Supplementary Note: Single and paired side-chain swaps in a 64-residue minibinder against formiminotetrahydrofolate cyclodeaminase

The target is formiminotetrahydrofolate cyclodeaminase from the Rhizobium/Agrobacterium group, an enzyme of folate metabolism; the chain used here may be one domain of it.

Target sequence: MDLQDIDLKTMLAQIGRASPSISGSTAALVAGQLGIAMARMAFEVSHKRGSDTELVTERLDFLLAQIKKATEDDRVASMALIEAYHQNSSAADRKSVLIDATRAPLAAAHLLVELLELLDGDASKVASDVASDFDGGVELISAAFAAVMMAVESNLRDDDAQLIRARTQSSQSSLSVRAERTIQRLRQDRSK

Starting binder sequence: NELLEEIIRLADRMPDSIVFGLMFDVMDYFEQAGDPESERRGVEYFKRRLPHLDDDFFDFFFDR

Co-folded model of the target and the binder:
């Protein structure tokens, strides 16, 4: 069952419990998708006001499709990791699940940074009467990125994850720098 | 592989942010198809196109 086929009531129930079927990182990515929709709304309204936003909206839709896929991959991988720990799986089996549970959120984090940079490049096209929807969208996307990176860091504290941590260190550092810089620029443009 | 060459031709006209997302779809397709030659060639292309992504990235996501 894909996340996009679940109503909100069901999704909240599957997250907010002691034995969730939707992990915290997956829930954060869903919140990020809501933020993307808010930014999309801002561009669509701006287009009606005469702003040249068709291209950025098209690019946003493509990235959203990729983020939806990464969110579903994260749901599957994060639940498999939780199951592996509950069953006390062997170190070898747990390592394979840790790789998947790192790939999915890290891929999503990369896509969120690409999306933030796209928004930064086209922020000036947003009409003033929908600036708050755009800015709110940026904040939800930023929170999703932060939460996803927290999940990656938590998963990589496992002693069996040392090689994975080493292989992903460069990506994690690069993403953090790019995200911080881009979010700061988006927030600065907001106050003008 | 004619399909990969067509994909590359299209990707050459796309911005980096779109090529990044496309990369995941393309690599997943050729992995599922059991076509390691197209996987290797795809990695070669995406490394050239997205030079800000280092070897650790490609090894972690697409190492075959």

Every structure and every binding outcome in this note is computed; none is a laboratory measurement.

The site on the target is entirely helical. It combines nonpolar residues (Phe62, Leu63, Ile99, Leu106, Ala107, Leu111, Leu118, Ile164) with charged and polar ones (Arg59, Gln66, Lys69, Arg103, His110, Glu114, Arg167, Ser170, Arg178). The starting binder meets it with helix 2, helix 4 and nearby loops. On helix 2, binder Ile18 lies against target Arg59 and Phe62, binder Phe20 against target His110, Leu111 and Glu114, and binder Asp25 hydrogen-bonds to target Gln66. On helix 4, binder Phe60 reaches into a group of target residues around Arg103, flanked by binder Phe57 and Phe61. In the loop before helix 4, binder Asp54 hydrogen-bonds to target Ser170. Each round below alters the current lead, meaning the best design so far.

Round 1. The swap is Phe61 to Leu, on binder helix 4. In the starting design, Phe61 packs against target Arg103, Leu106 and Ala107. The Phe61 to Leu variant is predicted to bind the target far less tightly than the current lead, so the starting design stays in place. The model finds no settled placement for the variant, and no new contacts can be read. A likely reason is that Leu, smaller and without an aromatic ring, fills less of the space that Phe61 covers.

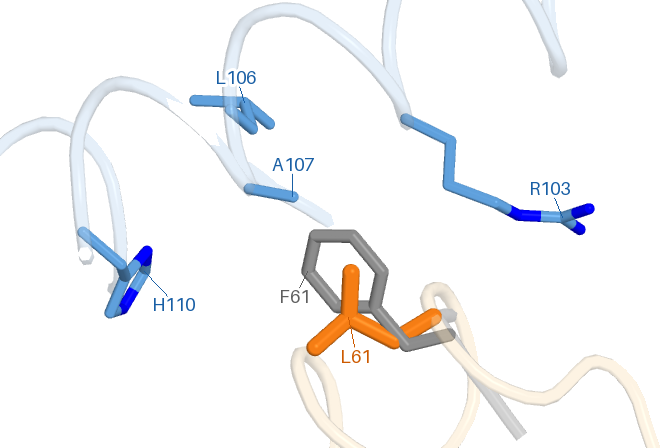
Close-up of Phe61 to Leu, with the old side chain in gray, the new one in orange, and target residues Arg103, Leu106, Ala107 and His110 in blue. Each close-up shows one of several predicted models, with close polar atoms joined by dashes; only those that persist from model to model count as bonds in the text.

Round 2. The swap is His52 to Phe, in the binder loop before helix 4. His52 makes only slight contact with target Glu114 and Arg178. Of the two, the current lead and the His52 to Phe variant, the better predicted binder is the current lead, by a large margin, and it is kept. Again the variant has no reliable modelled position. Phe brings a nonpolar ring to a spot between two charged target residues, which may count against it, but the slight original contacts do not explain so large a loss.

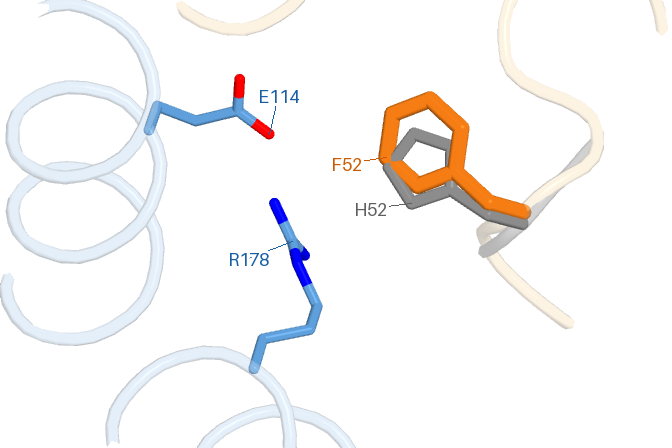
Close-up of His52 to Phe, the variant laid onto the earlier design's pose, with target residues Glu114 and Arg178.

Round 3. The binder is altered by Phe60 to Glu, on helix 4. Phe60 packs against target Thr102, Arg103, Leu106, Ile164 and Thr168, and its backbone hydrogen-bonds to target Arg103. The binder's predicted grip on the target is greatly loosened, and the starting design remains the lead. No dependable pose emerges for the variant. The probable cause is the exchange of a large nonpolar ring for a charged side chain beside target Leu106 and Ile164; the nearby positive charge of target Arg103 does not appear to make up for it.

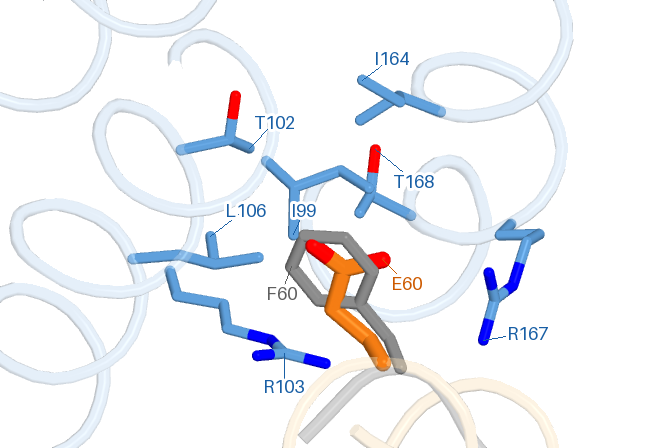
Close-up of Phe60 to Glu, the variant laid onto the earlier design's pose, with target residues Ile99, Thr102, Arg103, Leu106, Ile164, Arg167 and Thr168.

Round 4. The swap is Ser17 to Ala, near the start of binder helix 2. Ser17 only grazes target Leu63 and Glu114. The Ser17 to Ala variant is predicted to bind the target more tightly than the current lead, by a plain margin, and it becomes the new lead. Ala17 now packs against target Glu114. Removing a hydroxyl group probably suits the nonpolar neighbor Leu63, though the change in contacts is small and explains the gain only in part.

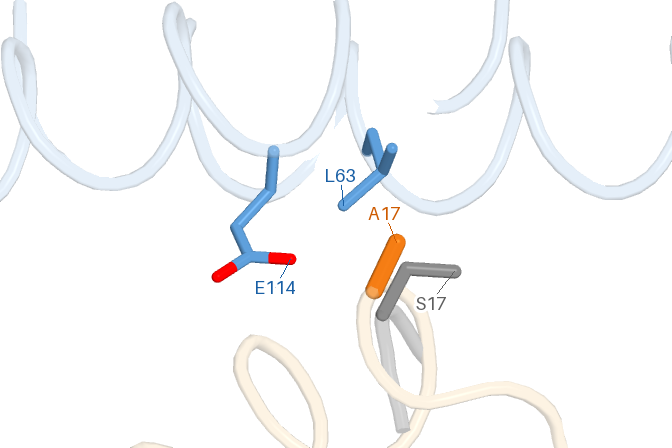
Close-up of Ser17 to Ala, with target residues Leu63 and Glu114.

Round 5. Two swaps are made together, Phe24 to Leu on binder helix 2 and Phe61 to Gln on helix 4. Phe24 packs against target Ala107, while Phe61 covers target Arg103, Leu106 and Ala107. Of the two, the current lead and the double variant, the better predicted binder is the variant, plainly so, and both swaps are carried forward. Leu24 now rests on target Leu111. Gln61 packs against target Arg103 and its side chain hydrogen-bonds to that residue's backbone. Elsewhere, binder His52 gains a hydrogen bond to target Glu114 and packing on target Arg178, and binder Phe60 gains packing on target Ile99. The polar Gln side chain may help by forming a bond that Phe could not, but this round cannot divide the credit between the two swaps.

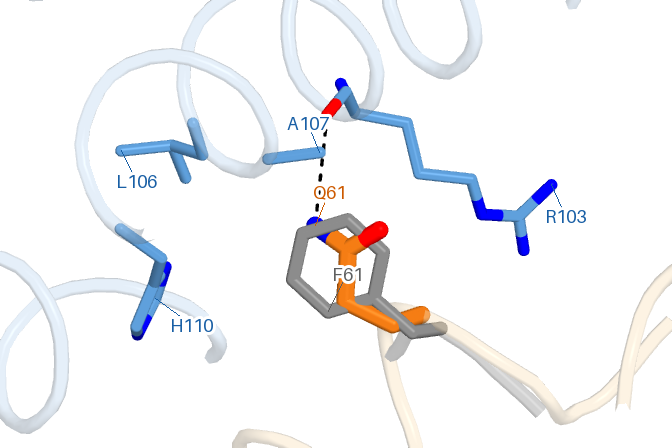
Close-up of Phe61 to Gln, with target residues Arg103, Leu106, Ala107 and His110.

Round 6. The binder is altered by Asp25 to Arg, on helix 2. In the lead, Asp25 hydrogen-bonds to target Gln66 and forms a salt bridge with target Lys69. The binder's predicted grip on the target is plainly tightened, and Arg25 is carried forward. Arg25 keeps the hydrogen bond to Gln66 and also packs against it, but its positive charge now sits close to that of Lys69. The longer side chain may gain by covering more of Gln66. Charge alone would argue the other way, so the contacts leave the result only partly explained.

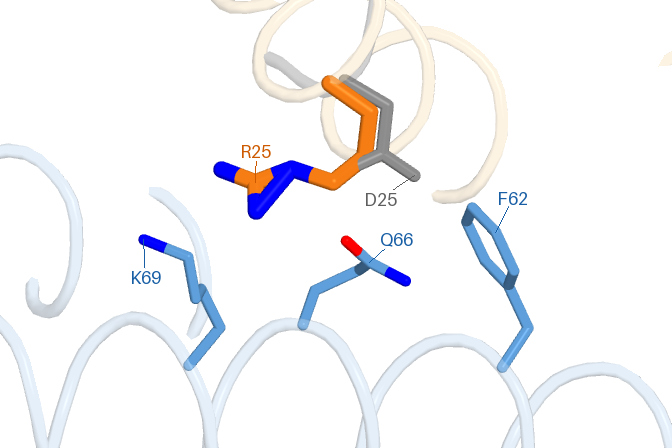
Close-up of Asp25 to Arg, with target residues Phe62, Gln66 and Lys69.

Round 7. The swap is Phe57 to Trp, on binder helix 4. Phe57 packs against target His110. The Phe57 to Trp variant is predicted to bind the target far less tightly than the current lead, which therefore stands. Trp57 still packs on His110 and even adds a hydrogen bond to it. Meanwhile, binder Ala17 loses its packing on target Leu63, Arg25 its packing on Gln66, and His52 its hydrogen bond to Glu114. The larger Trp ring is perhaps too bulky here, its local gain outweighed by the contacts lost elsewhere.

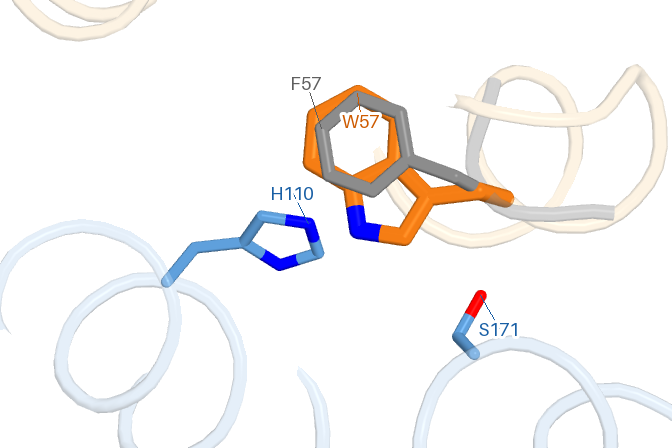
Close-up of Phe57 to Trp, with target residues His110 and Ser171.

Round 8. The swap is Gln61 to Asn, on binder helix 4. Gln61 packs against target Arg103 and its side chain hydrogen-bonds to the Arg103 backbone. Of the two, the current lead and the Gln61 to Asn variant, the better predicted binder is the current lead, by a plain margin, and Gln61 is retained. Asn61 hardly meets Arg103, and the hydrogen bond is gone. Binder Ala17 also loses packing on target Leu63, and His52 on target Arg178. Asn carries the same amide group on a shorter side chain, so it probably falls short.

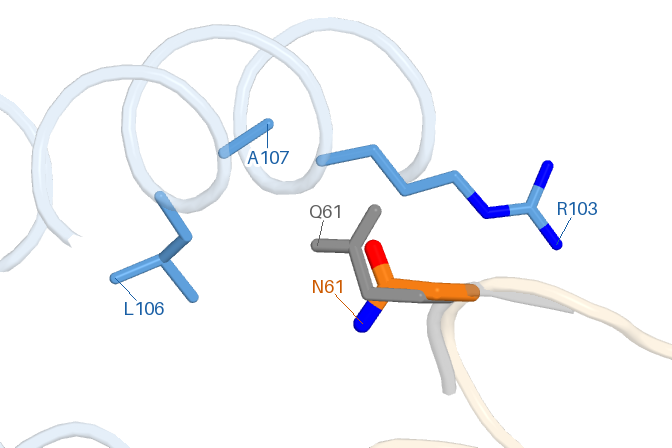
Close-up of Gln61 to Asn, with target residues Arg103, Leu106 and Ala107.

Round 9. The binder is altered by Gly21 to Ala, on helix 2. Gly21 lies near target Phe62, Gln66 and Leu111 without much contact. The binder's predicted grip on the target is about the same as before, and the lead keeps Gly21. Ala21 packs against Phe62 and Gln66. Binder Leu22 and Arg25 gain packing on Phe62, and Leu24 on Gln66, while Arg25 gives up its packing on Gln66. The added methyl group brings more contact but, by this prediction, no clear benefit.

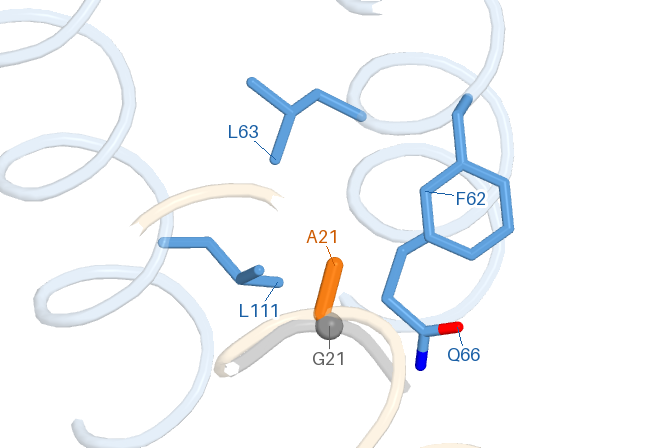
Close-up of Gly21 to Ala, with target residues Phe62, Leu63, Gln66 and Leu111.

Round 10. The swap is Met14 to Glu, in the binder loop before helix 2. Met14 has no lasting contact with the target. The Met14 to Glu variant is predicted to bind the target more tightly than the current lead, by a plain margin, and it takes over as lead. Glu14 forms a salt bridge with target Arg59. Nearby, binder Pro15 gains packing on target Leu118, and Leu22 on target Phe62. The attraction between opposite charges is the likely main reason.

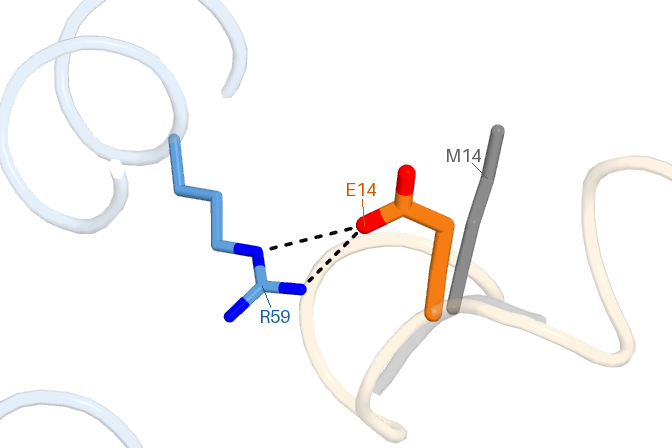
Close-up of Met14 to Glu, with target residue Arg59.

Round 11. Two swaps are made together, Met27 to Ile on binder helix 2 and His52 to Tyr in the loop before helix 4. Met27 has no steady target contact; His52 hydrogen-bonds to target Glu114 and packs on target Arg178. Of the two, the current lead and the double variant, neither is the better predicted binder, and the lead is unchanged. Ile27 still touches nothing on the target. Tyr52 keeps both of the His52 contacts and adds packing on Glu114. Tyr, like His, is an aromatic residue with a polar group, which may be why it serves equally well here.

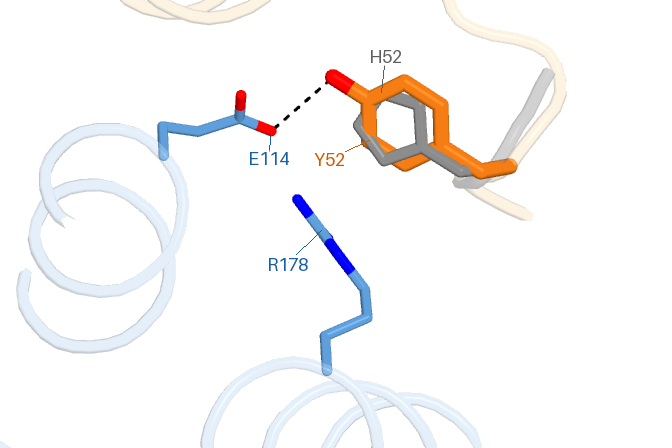
Close-up of His52 to Tyr, with target residues Glu114 and Arg178.

Round 12. The binder is altered by Asp63 to Gly, near the end of helix 4. Asp63 has no steady target contact. The binder's predicted grip on the target is essentially unchanged, and Asp63 stays. Gly63 only brushes target Arg103, in keeping with a position that contributes little to the interface.

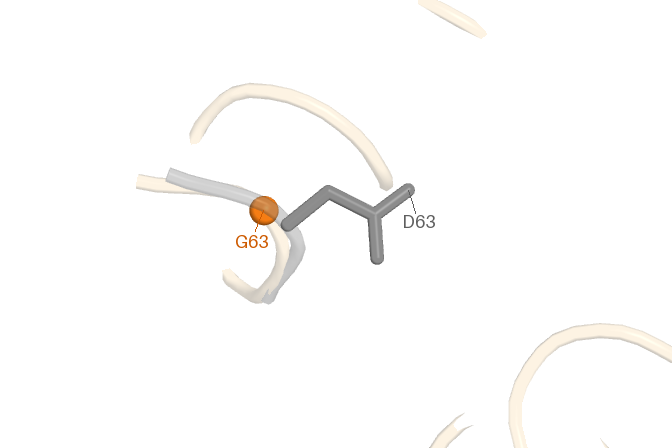
Close-up of Asp63 to Gly, with no target residue near enough to be drawn.

Round 13. The swap is Val43 to Ile, on binder helix 3. Val43 makes no steady contact with the target. The Val43 to Ile variant is predicted to bind the target about as tightly as the current lead, which is kept. Ile43 makes no steady contact either, so a neutral result is unsurprising for a small change away from the interface.

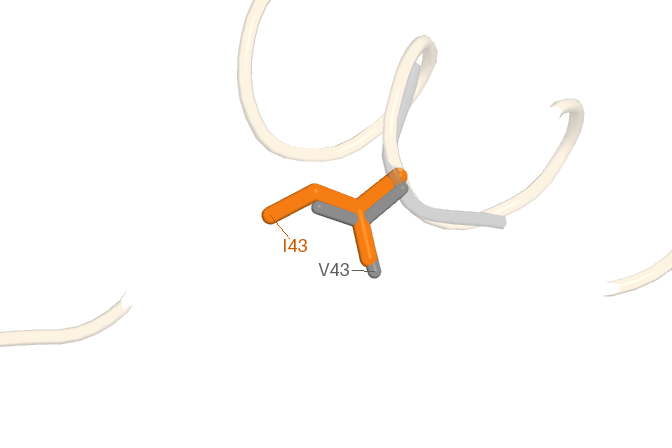
Close-up of Val43 to Ile, with no target residue near enough to be drawn.

Round 14. The swap is Gln61 to Glu, on binder helix 4. In the lead, the Gln61 side chain hydrogen-bonds to the backbone of target Arg103. Of the two, the current lead and the Gln61 to Glu variant, the better predicted binder is the current lead, by a plain margin, and Gln61 stays. Glu61 packs against Arg103, but the hydrogen bond is absent. Its loss probably outweighs any attraction between the negative Glu and the positive Arg103.

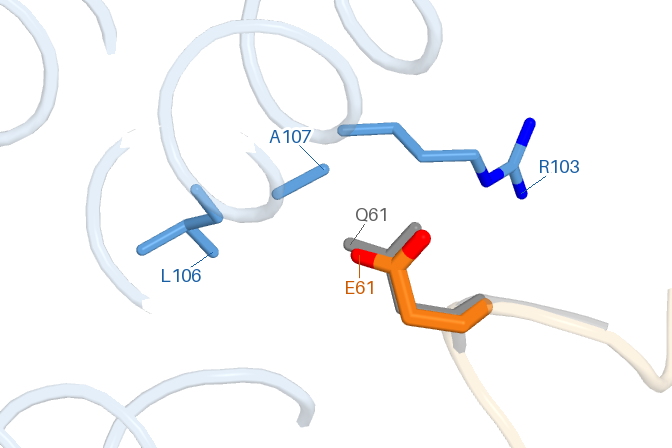
Close-up of Gln61 to Glu, with target residues Arg103, Leu106 and Ala107.

Round 15. The binder is altered by His52 to Tyr alone, in the loop before helix 4. His52 hydrogen-bonds to target Glu114 and packs on target Arg178. The binder's predicted grip on the target is kept about as it was, and His52 remains. Tyr52 again retains both contacts and adds packing on Glu114. The extra packing brings no clear predicted gain, perhaps because the polar contact was already in place.

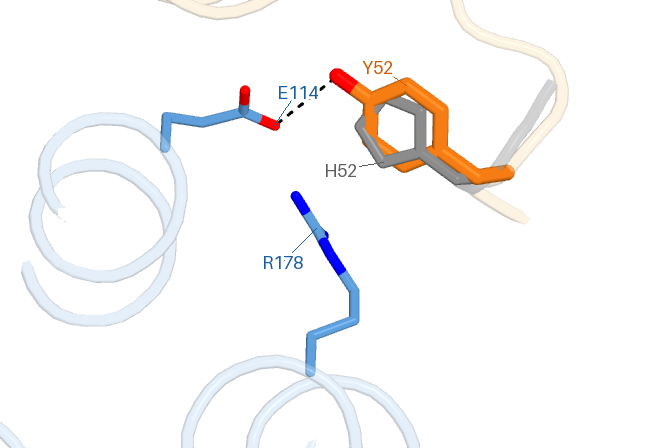
Close-up of His52 to Tyr, with target residues Glu114 and Arg178.

The best design overall is the one reached in round 10. It carries Met14 to Glu, Ser17 to Ala, Phe24 to Leu, Asp25 to Arg and Phe61 to Gln, and it is predicted to bind far more tightly than the starting design.

Final binder sequence: NELLEEIIRLADREPDAIVFGLMLRVMDYFEQAGDPESERRGVEYFKRRLPHLDDDFFDFQFDR

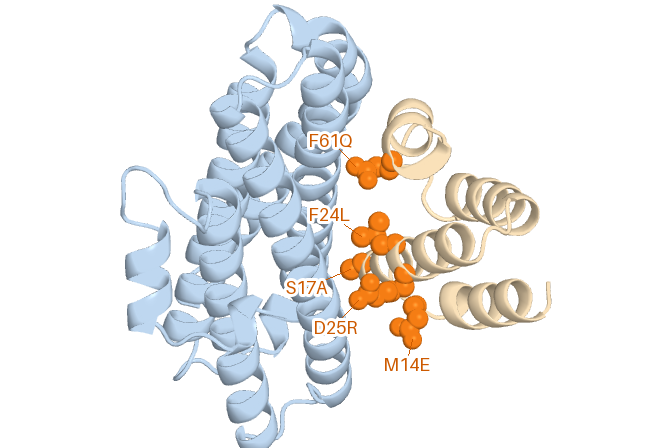
The whole final complex, with the target in pale blue, the binder in pale orange, and the side chains that differ from the start as orange spheres.

What this target wants from a binder, as far as these predictions go, is a nonpolar core with well-placed polar contacts around it. The predictions favor a large aromatic residue at binder position 60, against target Ile99, Thr102, Ile164 and their neighbors, and speak strongly against Glu there. At position 57, beside target His110, they favor Phe over the bulkier Trp. Position 61 favors Gln, long enough to hydrogen-bond to the Arg103 backbone; Asn and Glu both lose that bond and rank lower. Leu at 61 also fares badly, though it was tried only while Phe24 was present, and the benefit of replacing Phe61 was never separated from that of Leu24.

At the other end of the site, the predictions favor a negative side chain at position 14 to pair with target Arg59, and a small nonpolar one at 17 near target Leu63. Position 25 favors a long side chain that bonds to target Gln66, and Arg does better than Asp despite the nearby Lys69. Position 52, between target Glu114 and Arg178, accepts His or Tyr, whereas Phe, tried only in the starting design, is best avoided. Ala at 21 adds contact without clear benefit, and the swaps tried at 43 and 63, away from the main contacts, change little.